# A Minibinder for an Anti-Sigma Factor Antagonist

The target was the anti-sigma factor antagonist from *Amycolatopsis*.

Target sequence: MDDATRAGSPLLRISHRCVGTTHVIEVAGEVDAATAPELGRAAGPEFVDPAVAGLVVDLTGVGFIDSAGLTMLARLHSRTRERGAAFTVVAATHAVKRALRITGLDELFTVASELDGDLRPE

Starting binder sequence: SDDDEEDEFFDSLLEKFKRIEDAYAKNESSDGSSSDEDSKKLEEALAEAREELKEEIKELFKQQQ

A model of the two together, with the target as the first chain:
């Protein structure tokens, strides 16, 4: 029985994985004012685990990000650094790389061009 | 309290990001003419806005120490 009811928007998909002491949040779709709060909720409560030493926000699947999405990344950066954990953004698409460059966030975040092989899902 | 300083900070950050995005969109769609002087002035203004943003974020981290 197919559930064709659209309970949520397919515009954003978020998945979580823990690899050792690193929490990886994979994001796919578009991060804008309508979807950025979902990213914040996905990341927020899971930072309280004292065993987590780093957060990676993997934007490889993100084709569009606007000011609301960038603001959410800055919030996540602030929360992660406040607890002393490392914060990394994976920026692979032109849209995400450009957004980080024009705002200067690429100088404030640790930015990688691809997810490290050790962090990739099997 | 009526206002949360952290929420006010990120609301201000949002507005600065919107201004930067709007400036780049306007520059990219202004016309087909390649005015190197206008593009350079825009980049310098945006570089200044980015430096202000970095100082605001650095101030936030300073309070965490």
């Amino acid at each position: 029985m197919d559930d064709a009811t659209r309970a949520g928007s397919p515009l954003l998909r978020i998945s979580h994985r823990c690899v050792g002491t690193t929490h990886v949040i994979e994001v796919a779709g578009e991060v804008d004012a309508a979807t950025a709060p979902e990213l914040g909720r996905a990341a927020g409560p899971e930072f309280v685990d004292p065993a987590v030493a780093g957060l990676v926000v993997d934007l490889t699947g993100v084709g569009f990000i606007d000011s609301a999405g960038l603001t959410m990344l800055a919030r996540l950066h602030s929360r992660t650094r406040e607890r002393g954990a490392a914060f990394t953004v994976v920026a692979a698409t032109h849209a995400v790389k450009r957004a980080l460059r024009i705002t200067g966030l690429d100088e404030l975040f640790t930015v990688a061009s691809e997810l490290d092989g050790d962090l990739r899902p099997e | 309290s009526d206002d949360d300083e952290e929420d006010e900070f990120f609301d201000s950050l949002l507005e600065k990001f919107k201004r930067i995005e709007d400036a780049y969109a306007k520059n990219e769609s202004s016309d087909g003419s390649s005015s190197d002087e206008d593009s350079k002035k825009l980049e310098e203004a945006l570089a200044e806005a980015r430096e202000e943003l970095k100082e605001e974020i650095k101030e936030l981290f300073k309070q965490q120490q």

All structures and binding effects described here were computed, and none was measured.

## 1. Positions 10, 14, 17 and 24

After the binder replacements F to M at position 10, L to F at 14, F to Q at 17 and Y to W at 24, predicted binding deteriorated. In the starting design, these first-helix residues had covered target S67, L70, T71, A74 and I102. The mutant could not be placed reliably, perhaps because this largely nonpolar face was disrupted. The starting design remained the running best.

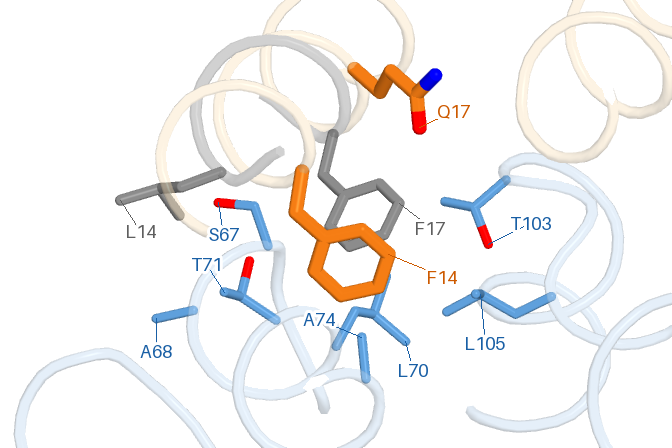
F to Q at 17 and L to F at 14 overlaid on the earlier pose, with old side chains gray, new ones orange and target residues, including S67, L70 and T71, blue. Dashes in these pictures mark polar contacts in a single prediction; some don't hold up in repeat predictions, and the text doesn't count them.

## 2. Positions 10, 53 and 54

With F to D at position 10, L to M at 53 and K to Y at 54, modelled binding came out weaker than for the running best. Binder F10 had lain against target T71, A74 and R75, and binder K54 had paired with target E107. No dependable pose emerged, but aspartate offers little nonpolar surface and tyrosine lacks lysine's charge.

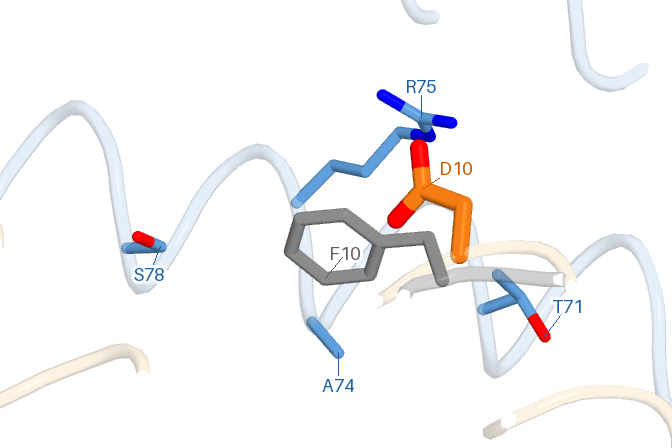
F to D at 10, overlaid on the earlier pose beside target T71, A74 and R75.

## 3. Positions 7, 21 and 28

Modelling suggested that, upon D to T at position 7, E to A at 21 and E to D at 28, the binder lost affinity. Its D7 and E28 had formed salt bridges with target R75 and R98, and its E21 had hydrogen-bonded to the backbone of target S67. The mutant's placement was uncertain, so the decisive loss remained unknown.

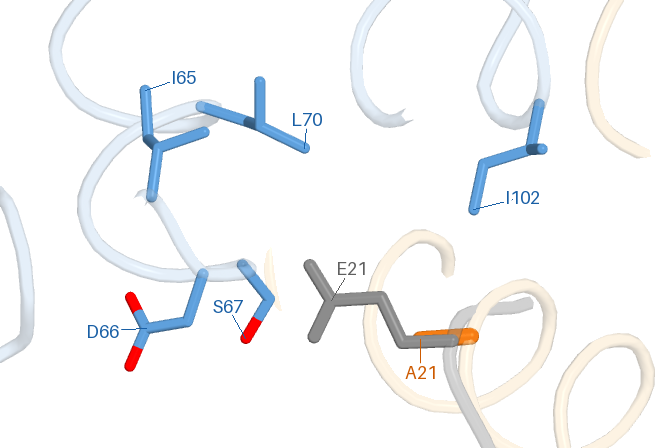
E to A at 21, near target D66 and S67.

## 4. Positions 17 and 21

After F to N at position 17 and E to H at 21, computed binding worsened. Binder F17 had occupied a patch lined by target L70, T103 and L105. A small polar amide probably suited that patch poorly, although no trustworthy pose showed this.

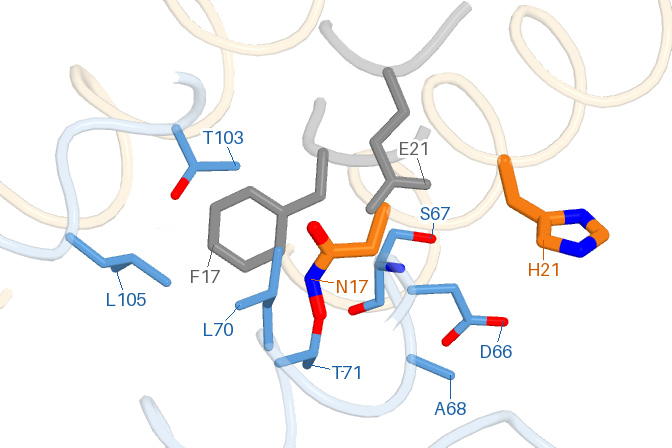
F to N at 17 and E to H at 21, with target S67, L70 and L105.

## 5. Positions 18 and 21

With K to L at position 18 and E to D at 21, predicted binding was weaker than for the running best. Both original residues had touched target S67. The shorter aspartate may have missed the backbone hydrogen bond, but the new contacts were unresolved.

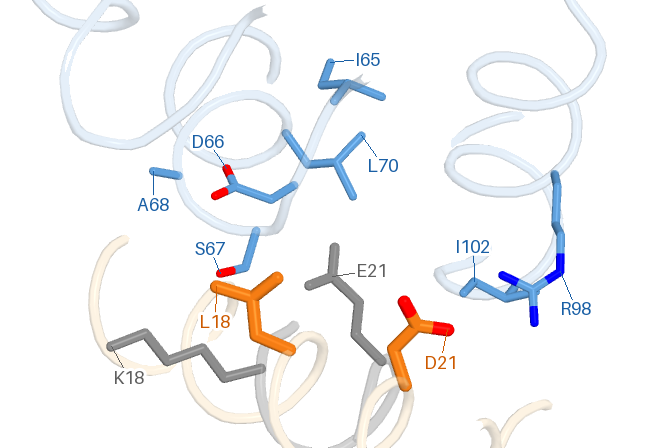
E to D at 21 and K to L at 18, overlaid on the earlier pose near target D66 and S67.

## 6. Positions 18 and 61

Upon K to R at position 18 and F to R at 61, the binder was predicted to retain about the same affinity. Its R18 gained a backbone hydrogen bond with target S67, while position 61 lost contact with target H77 and S78. Gains and losses may have cancelled, and neither replacement was kept.

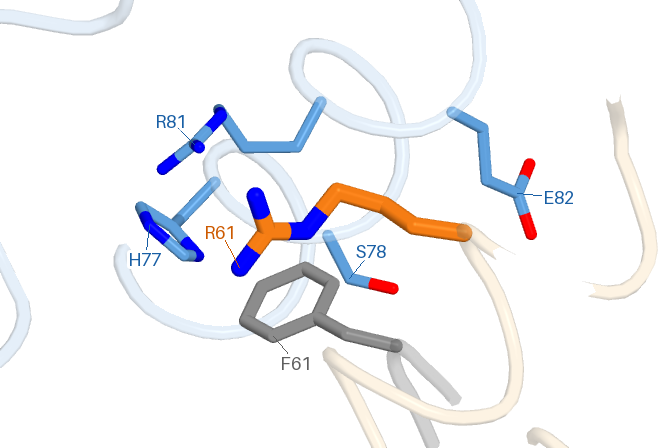
F to R at 61, near target H77 and S78.

## 7. Positions 13 and 17

After L to W at position 13 and F to R at 17, predicted binding deteriorated sharply, leaving no credible pose. Binder L13 had only grazed target T71 and A74. Burying arginine's charge beside target L70 and L105 was a likely cost, though tryptophan's bulk could have contributed.

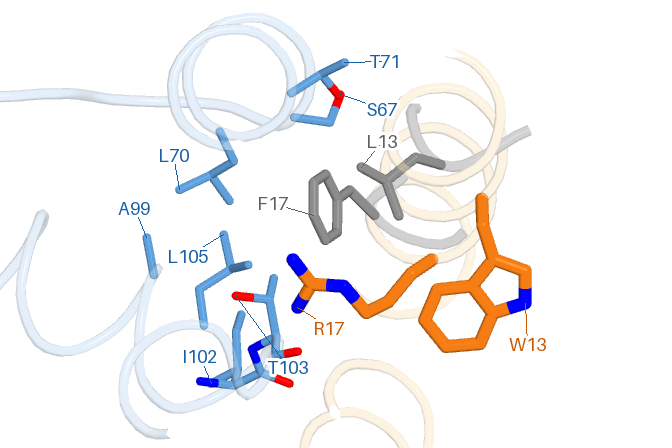
F to R at 17 and L to W at 13, overlaid on the earlier pose by target L70, T71 and L105.

## 8. Positions 21 and 53

With E to L at position 21 and L to I at 53, modelled binding came out stronger than for the running best. Binder L21 gave up glutamate's hydrogen bond but stayed against target D66 and S67 and reached target L70 and I102. Position 53 remained marginal, so wider nonpolar packing at 21 was a plausible, though not isolated, cause. Both replacements were carried forward.

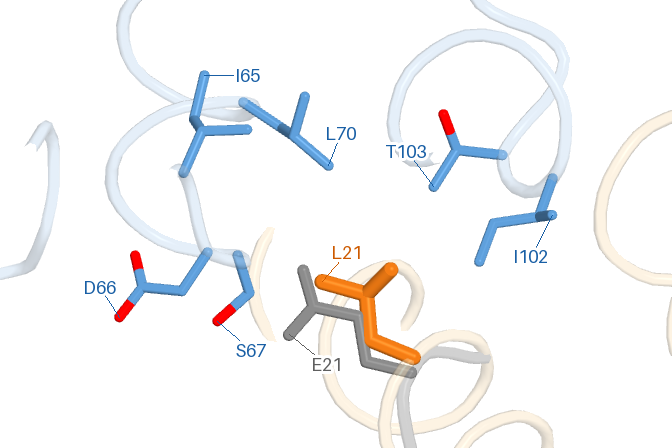
E to L at 21, among target D66, S67, L70 and I102.

## 9. Positions 10 and 14

Modelling suggested that F to R at position 10 and L to S at 14 cost the binder affinity. Its R10 brought a like charge near target R75, whose salt bridge with binder D7 disappeared, possibly through that repulsion. The small binder S14 still touched target T71 but no longer reached A68.

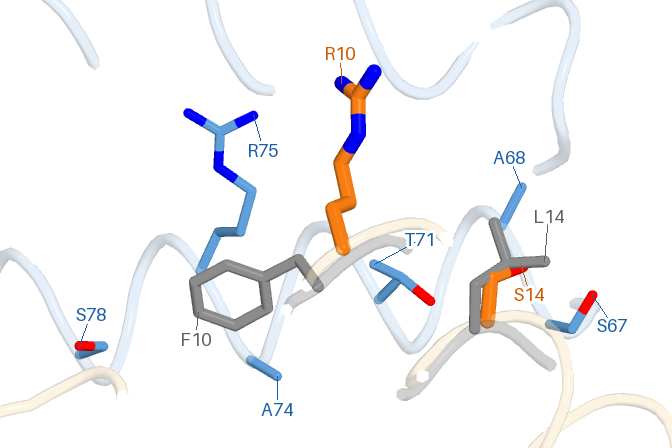
F to R at 10 and L to S at 14, facing target A68, T71 and R75.

## 10. Positions 25, 61 and 64

After A to G at position 25, F to I at 61 and Q to S at 64, predicted binding improved. On the binder's second helix, F61 had by then rested on target R81 alone, whereas I61 spanned target S78, R81 and E82. This broader fit may have outweighed the hydrogen bond to target S78 lost at position 64. Binder G25 only brushed target R98. The mutant became the running best.

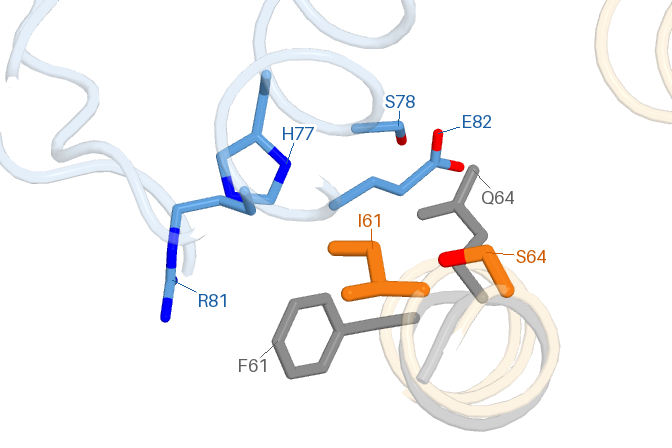
F to I at 61 and Q to S at 64, along target S78, R81 and E82.

## 11. Positions 7, 10, 17 and 50

With D to S at position 7, F to N at 10, F to L at 17 and R to N at 50, computed binding was far weaker than for the running best. Binder L17 kept phenylalanine's partners, suggesting that the damage lay elsewhere. Position 7 lost its salt bridge to target R75, position 10 left target T71 and A74, and position 50 lost its hydrogen bond to the backbone of target I102.

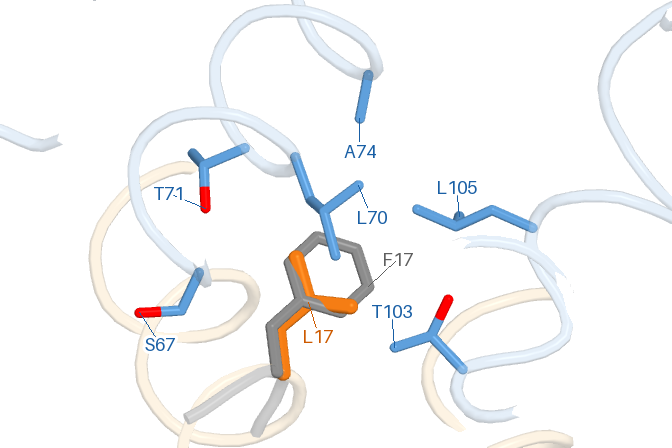
F to L at 17, with target L70, T103 and L105.

## 12. Positions 17, 21, 61 and 64

Upon F to L at position 17, L to I at 21, I to L at 61 and S to D at 64, the binder lost predicted affinity. Its L17 again preserved the old contacts, but I21 missed target L70 and I102. Target E82 lost contact with binder position 61 and faced a presumably repulsive like charge in binder D64.

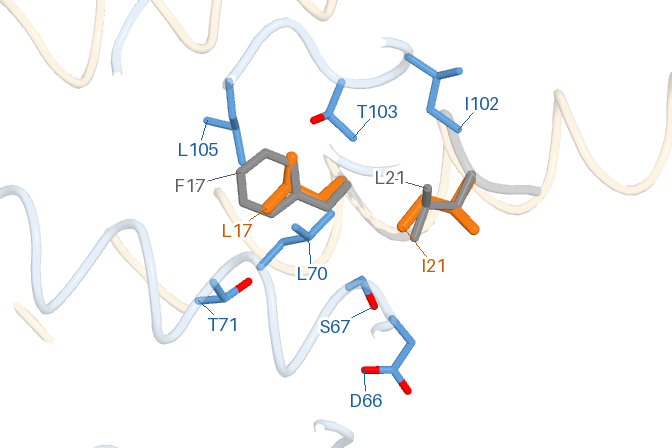
F to L at 17 and L to I at 21, near target L70, I102 and T103.

## 13. Positions 17, 18, 24 and 54

After F to L at position 17, K to H at 18, Y to G at 24 and K to R at 54, modelled binding improved. Binder R54 kept the salt bridge to target E107, lay against target L108 and hydrogen-bonded to the backbone of target G104. Arginine's reach and extra donors may explain the gain, although it was not tested alone. Binder L17 still met target L70, T103 and L105, while binder H18 and G24 made only glancing contact. All four replacements were kept.

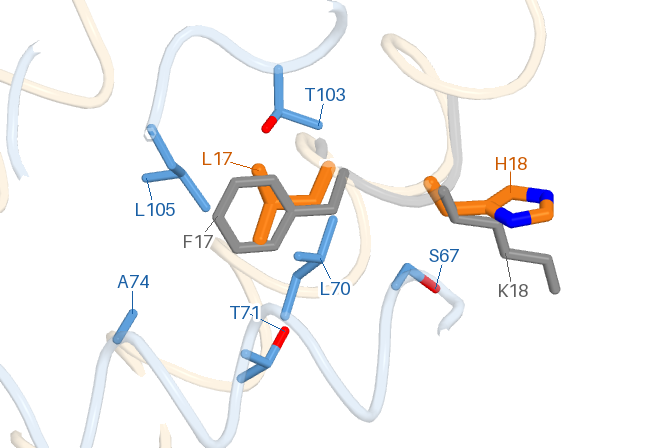
F to L at 17 and K to H at 18, beside target S67, L70 and L105.

## 14. Positions 7, 10, 13 and 14

With D to E at position 7, F to Y at 10, L to E at 13 and L to R at 14, predicted binding came out far weaker than for the running best. Binder F10 and L14 had covered the target helix around A68, T71 and A74. No reliable pose remained, plausibly because polar and charged groups replaced that nonpolar cover.

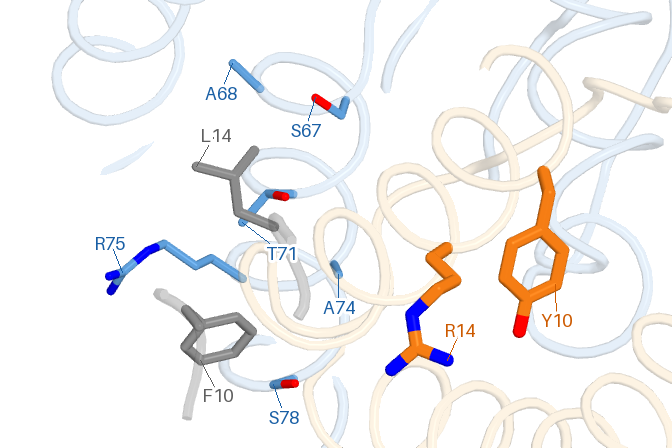
L to R at 14 and F to Y at 10, overlaid on the earlier pose along target A68, T71 and R75.

## 15. Positions 14, 18, 24 and 28

Modelling suggested that, upon L to Q at position 14, H to Y at 18, G to F at 24 and E to V at 28, affinity fell. Binder Q14 and Y18 kept their predecessors' contacts, and F24 leaned on target I102. Valine, however, could not sustain glutamate's salt bridges to target R98 and R101, a probable part of the loss.

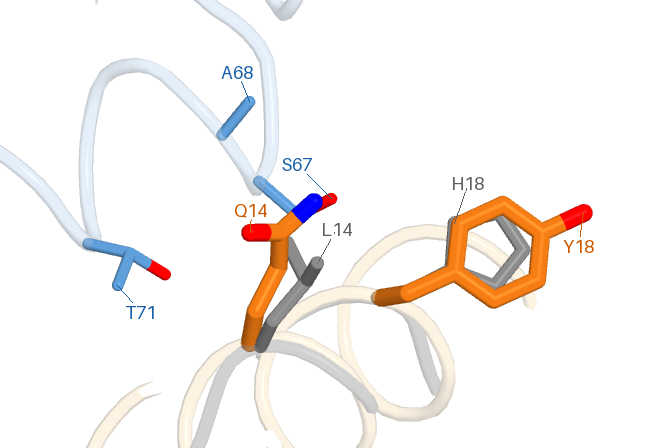
L to Q at 14 and H to Y at 18, near target S67, A68 and T71.

## 16. Positions 17, 25 and 50

After L to H at position 17, G to W at 25 and R to N at 50, computed binding deteriorated greatly, and the binder's placement became uncertain. Histidine probably suited target L70 and L105 poorly, while asparagine was likely too short to replace arginine at the backbone of target I102.

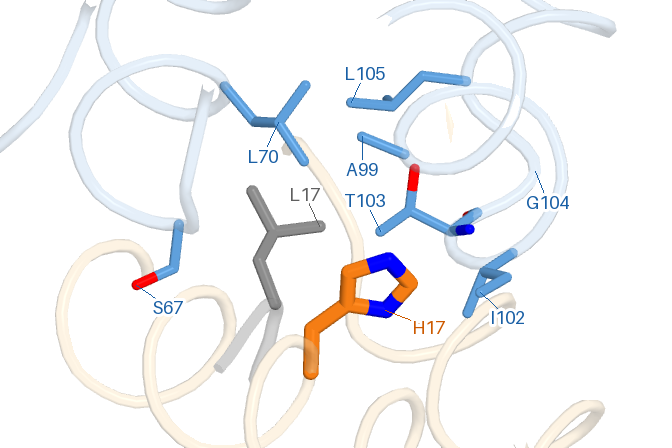
L to H at 17, overlaid on the earlier pose among target L70, T103 and L105.

## 17. Positions 34 and 57

With S to G at position 34 and I to L at 57, predicted binding was weaker than for the running best. Binder L57 kept contact with target L108 and added target A74, while loop position 34 had no steady partner before or after. The contacts did not explain the decline.

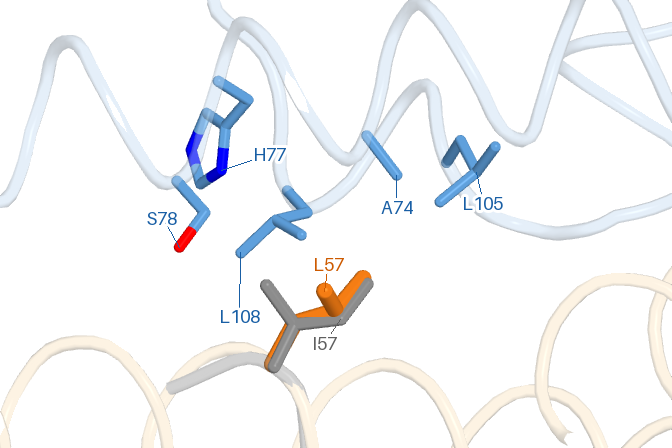
I to L at 57, near target A74 and L108.

## What the predictions favored

Mutant 13, which also carried the replacements of mutants 8 and 10, was the best design, with predicted binding far better than at the start.

Final binder sequence: SDDDEEDEFFDSLLEKLHRILDAGGKNESSDGSSSDEDSKKLEEALAEAREEIREEIKELIKQSQ

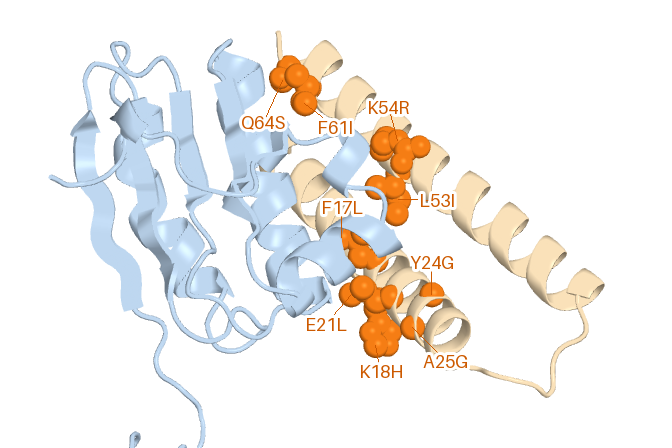
The final complex, with the target pale blue, the binder pale orange and side chains that differ from the start as orange spheres.

The predictions favored a nonpolar stripe on the binder's first helix: F10 and L14 over target A68, T71 and A74, leucine or phenylalanine at 17 against target L70 and L105, and leucine at 21 reaching target L70 and I102. On the second helix, they favored isoleucines at 57 and 61, against target L108 and the S78, R81 and E82 patch respectively.

Around this core, they favored complementary charges: binder D7 for target R75, binder E28 for target R98 and R101, and binder R50 and R54 for the target backbone at I102 and G104, with R54 also pairing with target E107.

Because replacements always came in groups, individual preferences remained inferences. The predictions disfavored mutants that put polar or charged residues at 10 or 17, shortened binder R50, removed the flanking salt bridges or placed an acid beside target E82.